# A nanobody against a DinB family protein

The target was a DinB family protein from Chitinophagaceae, or possibly one domain of it.

Target sequence: MRGGSRTFKHQKREPMNLDAYFQQLDQQEAEALQLADQLPPDLPAPAEGRWSPLQELEHICLTEALVRKVLRHPSDKRAGVPELFGNQRLEKLVVAGRKSPIEAPEYLHPKGRLATAADFGHCFRAQRAELKEDLGSGRILPDDRTHPHPVLGELTIADWLYFLVQHTQRHLVSLRESLQTATSS

Starting nanobody: QVQLVETGGGLVQAGGSLRLSCAASGNTFSIYGMGWYRQAPGKQRELVAAIIIPDITYYADSVQGRFTISRDNAKNAVYLQMNSLTPEDTAVYFCNAAQNVRRGSSGYKKYWGQGTQVTVSS

A model of the two together, with the target as the first chain:
């Protein structure tokens, strides 16, 4: 703060662009479904303490379902700005900046409920459609209300929406690496 | 540091009920979630129920519909109402809390209570 030259009067606080976000959701959904179809159905975990590709796909569904539950819940807390992090910073923290796996909470661990990549496709398409409906109808409004994230602290609704796509992207990077390893050997 | 104290365990006949309580004390700023785990002799510790801000709950399949987790945010306390108990519910029940910590560490810190014994006789 003492070394900064910015004033709050010059800072632009743009609301989330839902059209661009829907495009991001659709593009990522297509990527996820294509990757799930390409993965061999019985690939094992790539290392001890890691999940198999099918387990990782289940974790994606569990996490996105949790984020949607958080976003539908009311909050009295407000940040006063539409984003505390923003998409670029969340990409850096969640996708690019991860040095080693952070252990997910046990309620987000896969439980073997997906038997196939097709099961993932059904779950993921349905959940993404529900999220888009919630945003389009205003049941989820990307205002400055906040909910705490266990690692990142308070996130606005827009931050949570960006976290959702960046968390999924991190796992798609991992899954693509597993596919590359399987096809290279 | 956060200390967790469990109360409410004991001996109960099958079909009975117990209510477990757990209060957090010490530096309780930024506790975002609390929960109950249990460990039976010779078994691994398993999640029974969790409640996280903003009041999202999770239950193990084996207790769904019989157990209810709730919390008192003002007291940083969590409760587990256990109904329709069976001998398979016999275990030491541990309270757990998760606290958001400063950036540059593991992101959050977990705390565990000492545990309270629940014994369900047939």
């Amino acid at each position: 703060m003492r070394g900064g030259s910015r004033t709050f009067k010059h800072q632009k606080r743009e609301p989330m662009n839902l059209d661009a976000y829907f495009q991001q959701l659709d593009q990522q959904e297509a990527e996820a479904l294509q990757l799930a179809d390409q993965l061999p159905p019985d690939l094992p975990a790539p290392a001890e303490g890691r999940w198999s590709p099918l387990q990782e796909l289940e974790h994606i569904c569990l996490t996105e379902a949790l984020v949607r539950k958080v976003l539908r819940h009311p909050s009295d807390k407000r940040a006063g700005v539409p984003e505390l992090f923003g998409n670029q910073r969340l990409e850096k923290l969640v996708v690019a900046g991860r040095k080693s796996p952070i252990e997910a909470p046990e309620y987000l661990h896969p439980k073997g409920r997906l038997a196939t990549a097709a099961d993932f496709g059904h779950c993921f398409r349905a959940q993404r459609a529900e999220l888009k409906e919630d945003l389009g109808s205003g049941r989820i409004l990307p205002d400055d209300r906040t909910h705490p994230h266990p690692v990142l602290g308070e996130l606005t609704i827009a931050d949570w929406l960006y976290f959702l796509v960046q968390h999924t992207q991190r796992h798609l990077v991992s899954l693509r690496e597993s596919l590359q390893t399987a096809t290279s050997s | 540091q956060v200390q967790l104290v469990e109360t409410g365990g004991g001996l109960v006949q099958a079909g009975g009920s117990l209510r477990l309580s757990c209060a957090a004390s010490g530096n309780t700023f930024s506790i975002y979630g609390m929960g109950w785990y249990r460990q039976a002799p010779g078994k691994q510790r398993e999640l029974v129920a969790a409640i996280i801000i903003p009041d999202i709950t999770y239950y193990a399949d084996s207790v769904q519909g019989r157990f209810t987790i709730s919390r008192d945010n003002a007291k940083n306390a969590v409760y587990l109402q256990m109904n329709s108990l069976t001998p398979e519910d016999t275990a030491v029940y541990f309270c757990n809390a998760a606290q958001n910590v400063r950036r540059g560490s593991s992101g959050y810190k977990k705390y565990w209570g000492q545990g309270t014994q629940v014994t369900v006789s047939s």

Numbering runs sequentially along each chain, without an antibody scheme. The target's site included helical Leu66, Lys69 and Val70, nearby His73, a stretch around Tyr107, and the segment from His147 to Val151. The nanobody met it with all three binding loops (CDRs) and some framework. All structures and changes in binding described here were computed, and none came from an experiment.

## CDR2 and the neighboring loops

The first mutant changed Ile53 to Val, Ile56 to Leu, Arg103 to Trp and Tyr108 to Gly, and computed binding fell steeply. Ile53 had rested on the target's Pro148, Ile56 on Leu66, Lys69 and Val70, and Tyr108 on Pro150 and Val151. The mutant had no reliable pose; disturbed hydrophobic packing was a plausible cause.

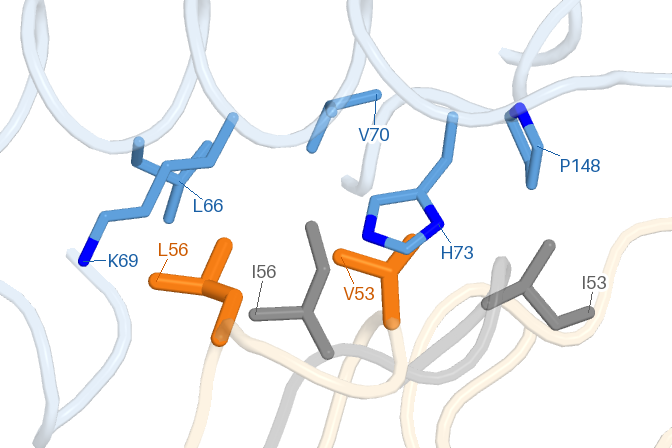
Ile56 to Leu and Ile53 to Val near target Leu66, Val70 and Pro148, with old side chains gray, new ones orange and target residues blue. Throughout, dashed lines are the polar contacts of just the one model drawn; the description keeps to bonds found in a majority of the models.

Tyr32 to Arg, Pro54 to Gly, Asn100 to Leu and Arg103 to Lys together sent computed binding far down. Tyr32 had covered the target's Pro150, Pro54 had touched Val70, His73 and His147, and Asn100 had hydrogen-bonded to the backbone of Pro150 and Val151. No dependable pose remained to show which change mattered.

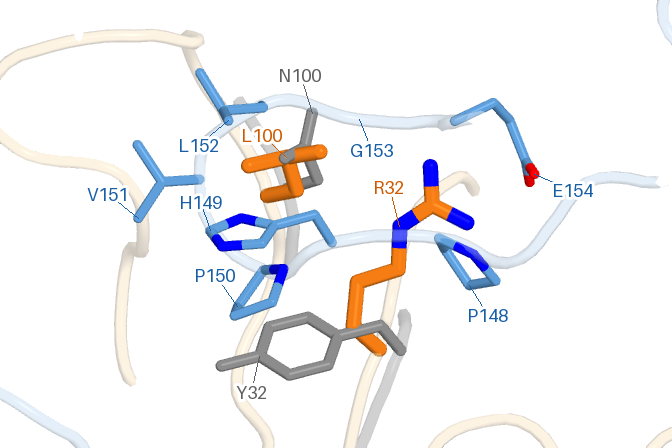
Asn100 to Leu and Tyr32 to Arg, laid onto the earlier pose, near target Pro148 to Glu154.

With Ile56 to Arg, Tyr58 to Trp, Asn100 to Arg and Tyr108 to Gln, computed binding dropped sharply. Ile56 and Tyr58 had shared the target's Leu66. The new placement was uncertain, but arginine at 56 may have been repelled by the target's Lys69.

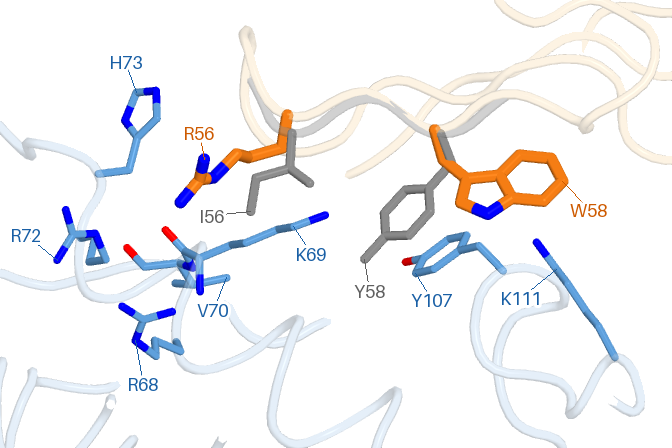
Ile56 to Arg and Tyr58 to Trp, laid onto the earlier pose, near target Lys69, Val70 and Tyr107.

Tyr58 to Asn alone caused a large fall in computed binding. The tyrosine had lain against the target's Leu66 and Tyr107, and without it the nanobody could not be placed with confidence. A short polar amide probably could not replace the ring's broad surface.

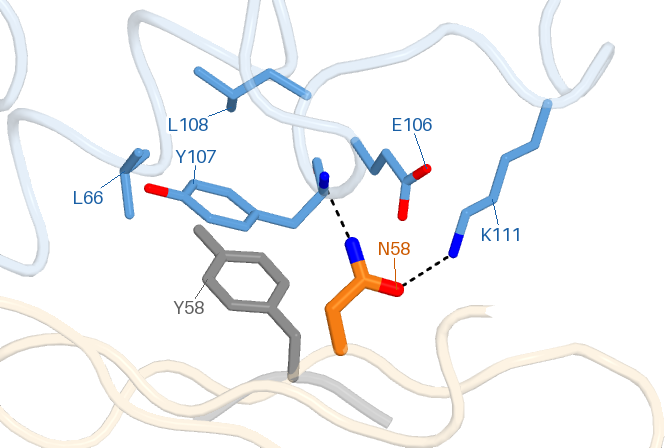
Tyr58 to Asn beside target Leu66, Glu106 and Tyr107.

Another mutant combined Ile52 to Thr, Asp55 to Asn and Ser106 to Tyr; computed binding went far down. Ile52 had nestled against the target's Leu66 and Tyr107, while the other two only grazed the target. That made the smaller, more polar threonine a suspect, though no trustworthy pose supported the inference.

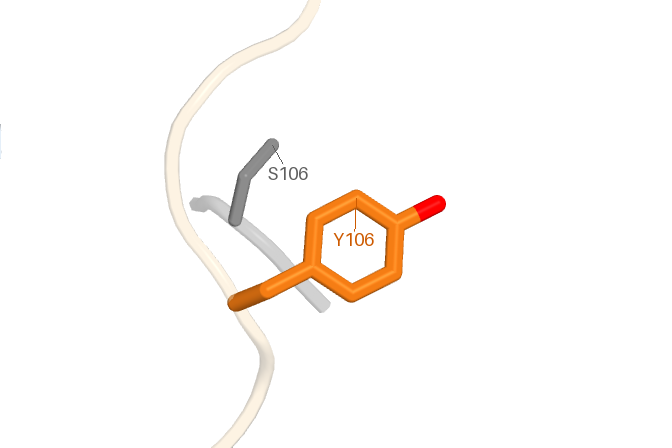
Ser106 to Tyr, laid onto the earlier pose, with no target residue close enough to draw.

Pro54 to His raised computed binding greatly and became the best design so far. Histidine kept proline's contacts with the target's Val70, His73 and His147 and added hydrogen bonds to both histidines. Its ring can donate and accept such bonds, which proline's side chain cannot, and this probably explained much of the gain. Elsewhere, the nanobody's Ile53 reached Val70, Tyr37 hydrogen-bonded to Glu106, and the backbone of Tyr59 bonded to Lys111.

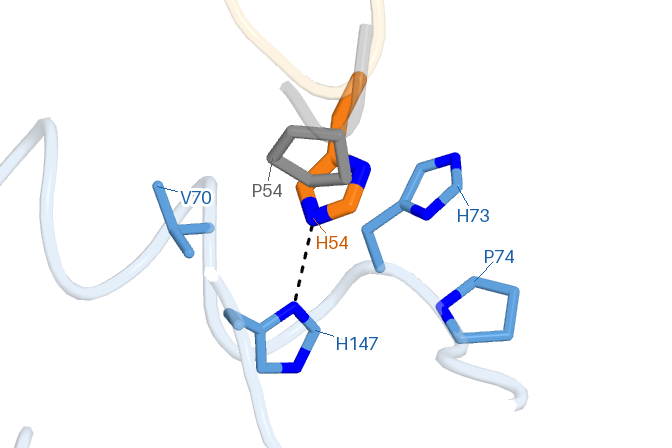
Pro54 to His among target Val70, His73, Pro74 and His147.

## The face shared by CDR2 and CDR3

On the His54 design, Ile52 to Gln, Ile53 to Pro, Asn100 to Thr and Gly107 to Asn lowered computed binding severely. The isoleucines had covered the target's Leu66, Tyr107, Val70 and Pro148, and Asn100 had by then bonded to the backbone of His149. The pose became unreliable, perhaps because glutamine added polarity and proline constrained the loop.

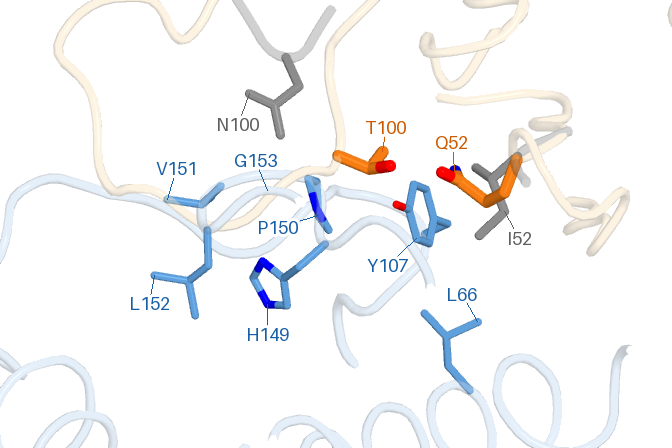
Asn100 to Thr and Ile52 to Gln, laid onto the earlier pose, near target Leu66, Tyr107 and His149.

Computed binding also plunged with Ala50 to Arg, Ile56 to Val and Gly104 to Glu. Ala50 had brushed the target's Tyr107, and Gly104 its Val151 and Leu152. Large charged replacements may not have fitted, and valine offered the helix less surface, but no credible pose separated these explanations.

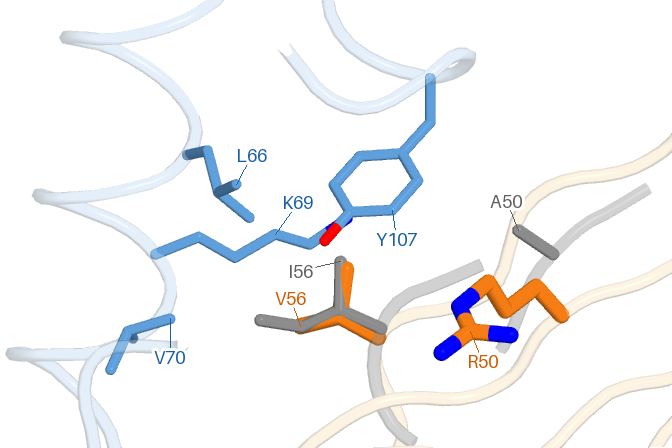
Ile56 to Val and Ala50 to Arg near target Leu66, Lys69, Val70 and Tyr107.

Ile52 to Arg, Ile53 to Gln and Ser105 to Ala brought a steep decline in computed binding. Ser105 had been marginal, whereas both isoleucines had sat on largely nonpolar target surface. Burying charged or polar groups there was probably costly, although the mutant's position was unresolved.

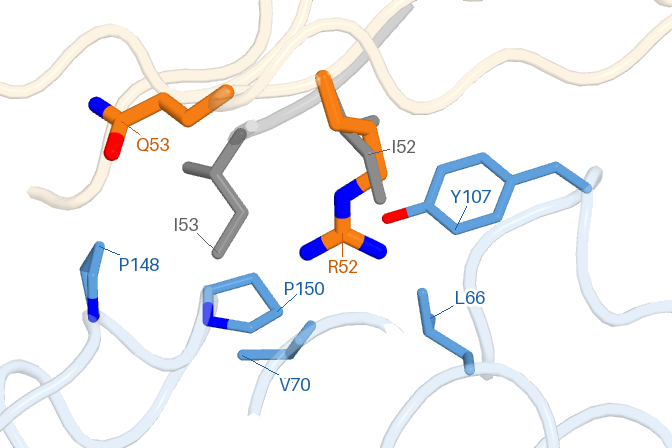
Ile52 to Arg and Ile53 to Gln, laid onto the earlier pose, near target Leu66, Val70, Tyr107 and Pro148.

For Ile56 to Tyr, Gly107 to Val and Tyr108 to Asp, computed binding was again much lower. Ile56 had fitted against the target's helix and Tyr108 against its Val151. Extra bulk at the former or charge at the latter could have interfered; no convincing pose emerged.

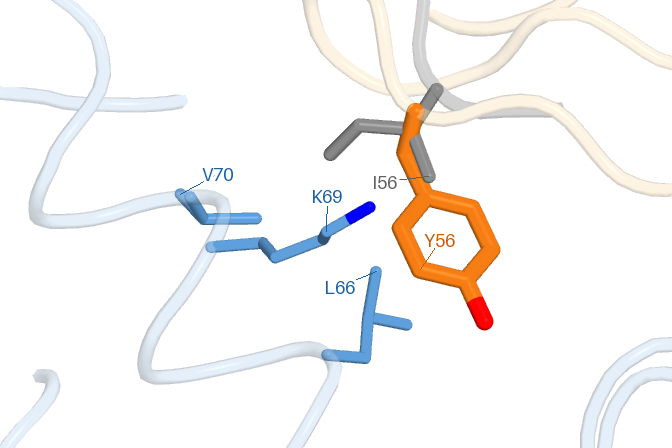
Ile56 to Tyr beside target Leu66, Lys69 and Val70.

Computed binding went up with Ala98 to Met, Val101 to Ala, Ser106 to Pro and Gly107 to Arg, and this mutant became the best design so far. Of the original residues, only Gly107 had kept even slight contact with the target. Now Met98 leaned on the target's Tyr107, while Ala101 touched Val151 and made a backbone-to-backbone hydrogen bond with Pro150. Pro106 and Arg107 stayed peripheral, but the nanobody's Tyr108 reached Pro105 and its Lys110 formed a salt bridge with Glu103. CDR3 appeared to have settled more closely, though no single mutation could be credited.

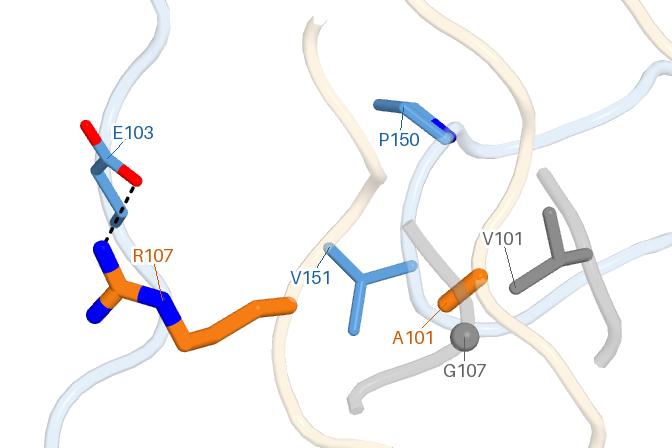
Gly107 to Arg and Val101 to Ala near target Glu103, Pro150 and Val151, with the old binder laid onto the new pose.

## Around the target's Leu66 and Tyr107

Tyr58 to Phe left computed binding essentially unchanged and was not kept. Tyrosine had by then contacted only the target's Tyr107, while phenylalanine also reached Leu66. Set beside the asparagine mutant, this suggested that the ring mattered and its hydroxyl was dispensable.

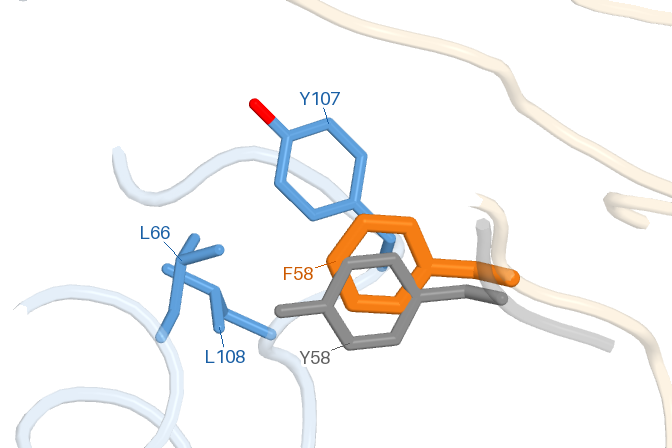
Tyr58 to Phe beside target Leu66, Tyr107 and Leu108.

Tyr32 to Phe, Ile56 to Ser and Tyr108 to Asn drove computed binding far down. Phe32 stayed on the target's Pro150, but Ser56 retained only Lys69, giving up Leu66 and Val70. Asn108 lost Pro105 while hydrogen-bonding to the backbone of Pro150. The nanobody also lost the Ala101 contacts and the Lys110 salt bridge. New contacts from its Tyr58 and Asp61 to the target's Lys111 evidently did not compensate.

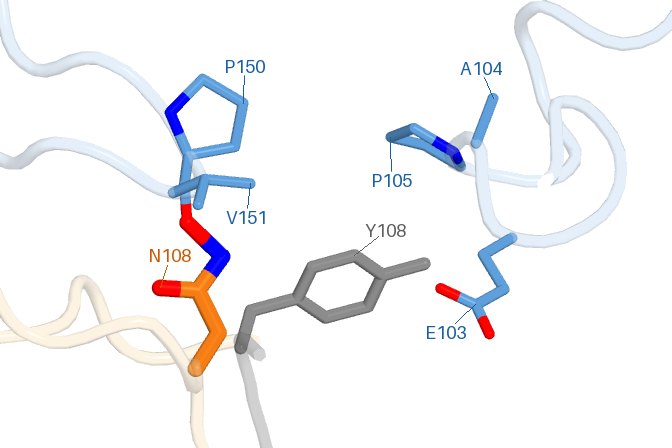
Tyr108 to Asn near target Glu103, Pro105, Pro150 and Val151.

On its own, Ile56 to Trp reduced computed binding. Tryptophan kept the target's Leu66 and Lys69 but traded Val70 for Tyr107. The nanobody's Tyr58 and Asp61 again engaged Lys111, and its Lys110 parted from Glu103. The bulky ring may have shifted the binder from a closer fit.

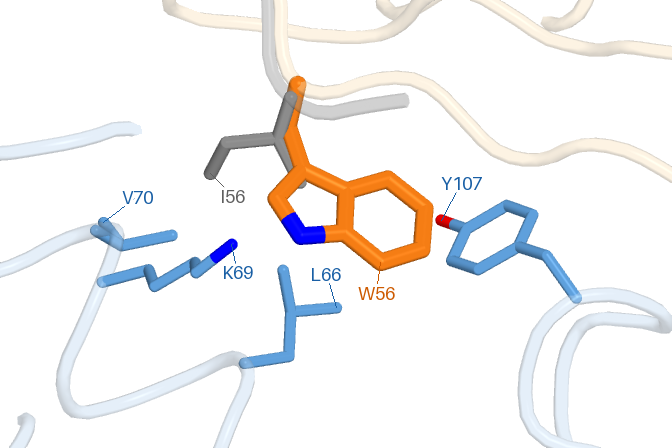
Ile56 to Trp beside target Leu66, Lys69, Val70 and Tyr107.

A large drop in computed binding followed Ile52 to Arg, Ile53 to Lys and Tyr58 to His. The original residues had covered the target's Leu66, Val70, Tyr107 and Pro148. No reliable pose was found, consistent with this greasy surface tolerating charge poorly.

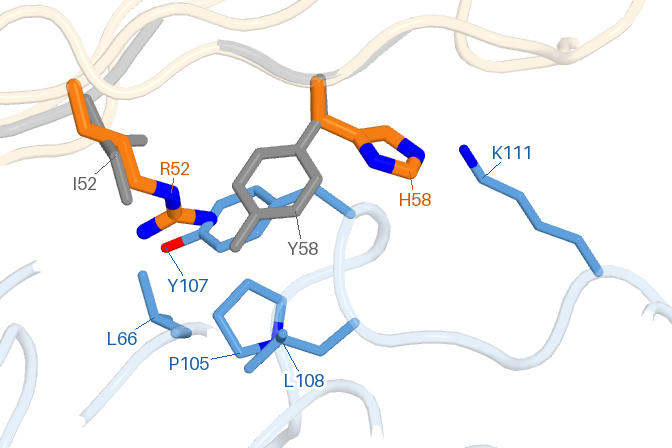
Ile52 to Arg and Tyr58 to His, laid onto the earlier pose, near target Leu66, Tyr107 and Lys111.

Phe29 to Ser, Tyr58 to Phe and Asn100 to Lys lifted computed binding, and all were kept. Position 29 had no lasting target contact before or after, and Phe58 again added Leu66. Lys100 gave up asparagine's hydrogen bond to the target's His149 backbone and only skimmed Pro150. Meanwhile, the nanobody's Tyr32 settled on Pro148 and bonded to its backbone, and Met98 reached Pro150 as Tyr108 left it. Since Phe58 alone had been neutral, the gain probably involved the other mutations, perhaps through this rearrangement.

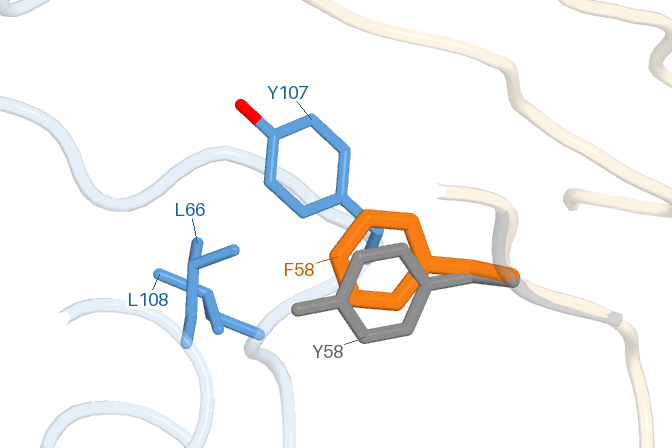
Tyr58 to Phe with target Leu66, Tyr107 and Leu108.

## The whole interface

That mutant was the best overall, with a confidently modelled interface and computed binding far above the start. It carried Ser29, His54, Phe58, Met98, Ala101, Pro106, Arg107 and Lys100.

Final nanobody: QVQLVETGGGLVQAGGSLRLSCAASGNTSSIYGMGWYRQAPGKQRELVAAIIIHDITFYADSVQGRFTISRDNAKNAVYLQMNSLTPEDTAVYFCNAMQKARRGSPRYKKYWGQGTQVTVSS

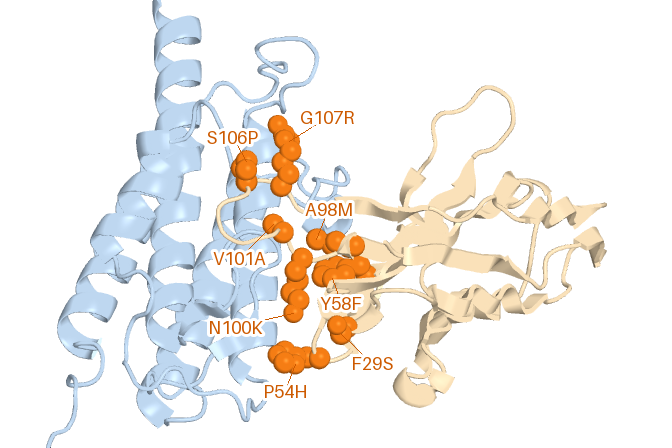
The final complex, with the target pale blue, the binder pale orange and side chains differing from the start as orange spheres.

The predictions favored a hydrophobic CDR2 face over the target's Leu66, Val70, Tyr107 and Pro148, with isoleucines at 52, 53 and 56 and tyrosine or phenylalanine at 58. The clearest single gain came from histidine at 54, hydrogen-bonded to the target's His73 and His147.

Around that center, the favored design placed Tyr32, Met98 and Ala101 along the target's Pro148 to Val151, combining nonpolar contact with bonds to its backbone, and set Tyr108 on Pro105. At the edges, the nanobody's Asp61 paired with Arg113 and its Lys110 with Glu103.

The predictions argued directly against asparagine at 58 and tryptophan at 56. They also discouraged polar or charged residues at 52, 53 and 56 and removal of the ring at 108, although those changes were only tested alongside others.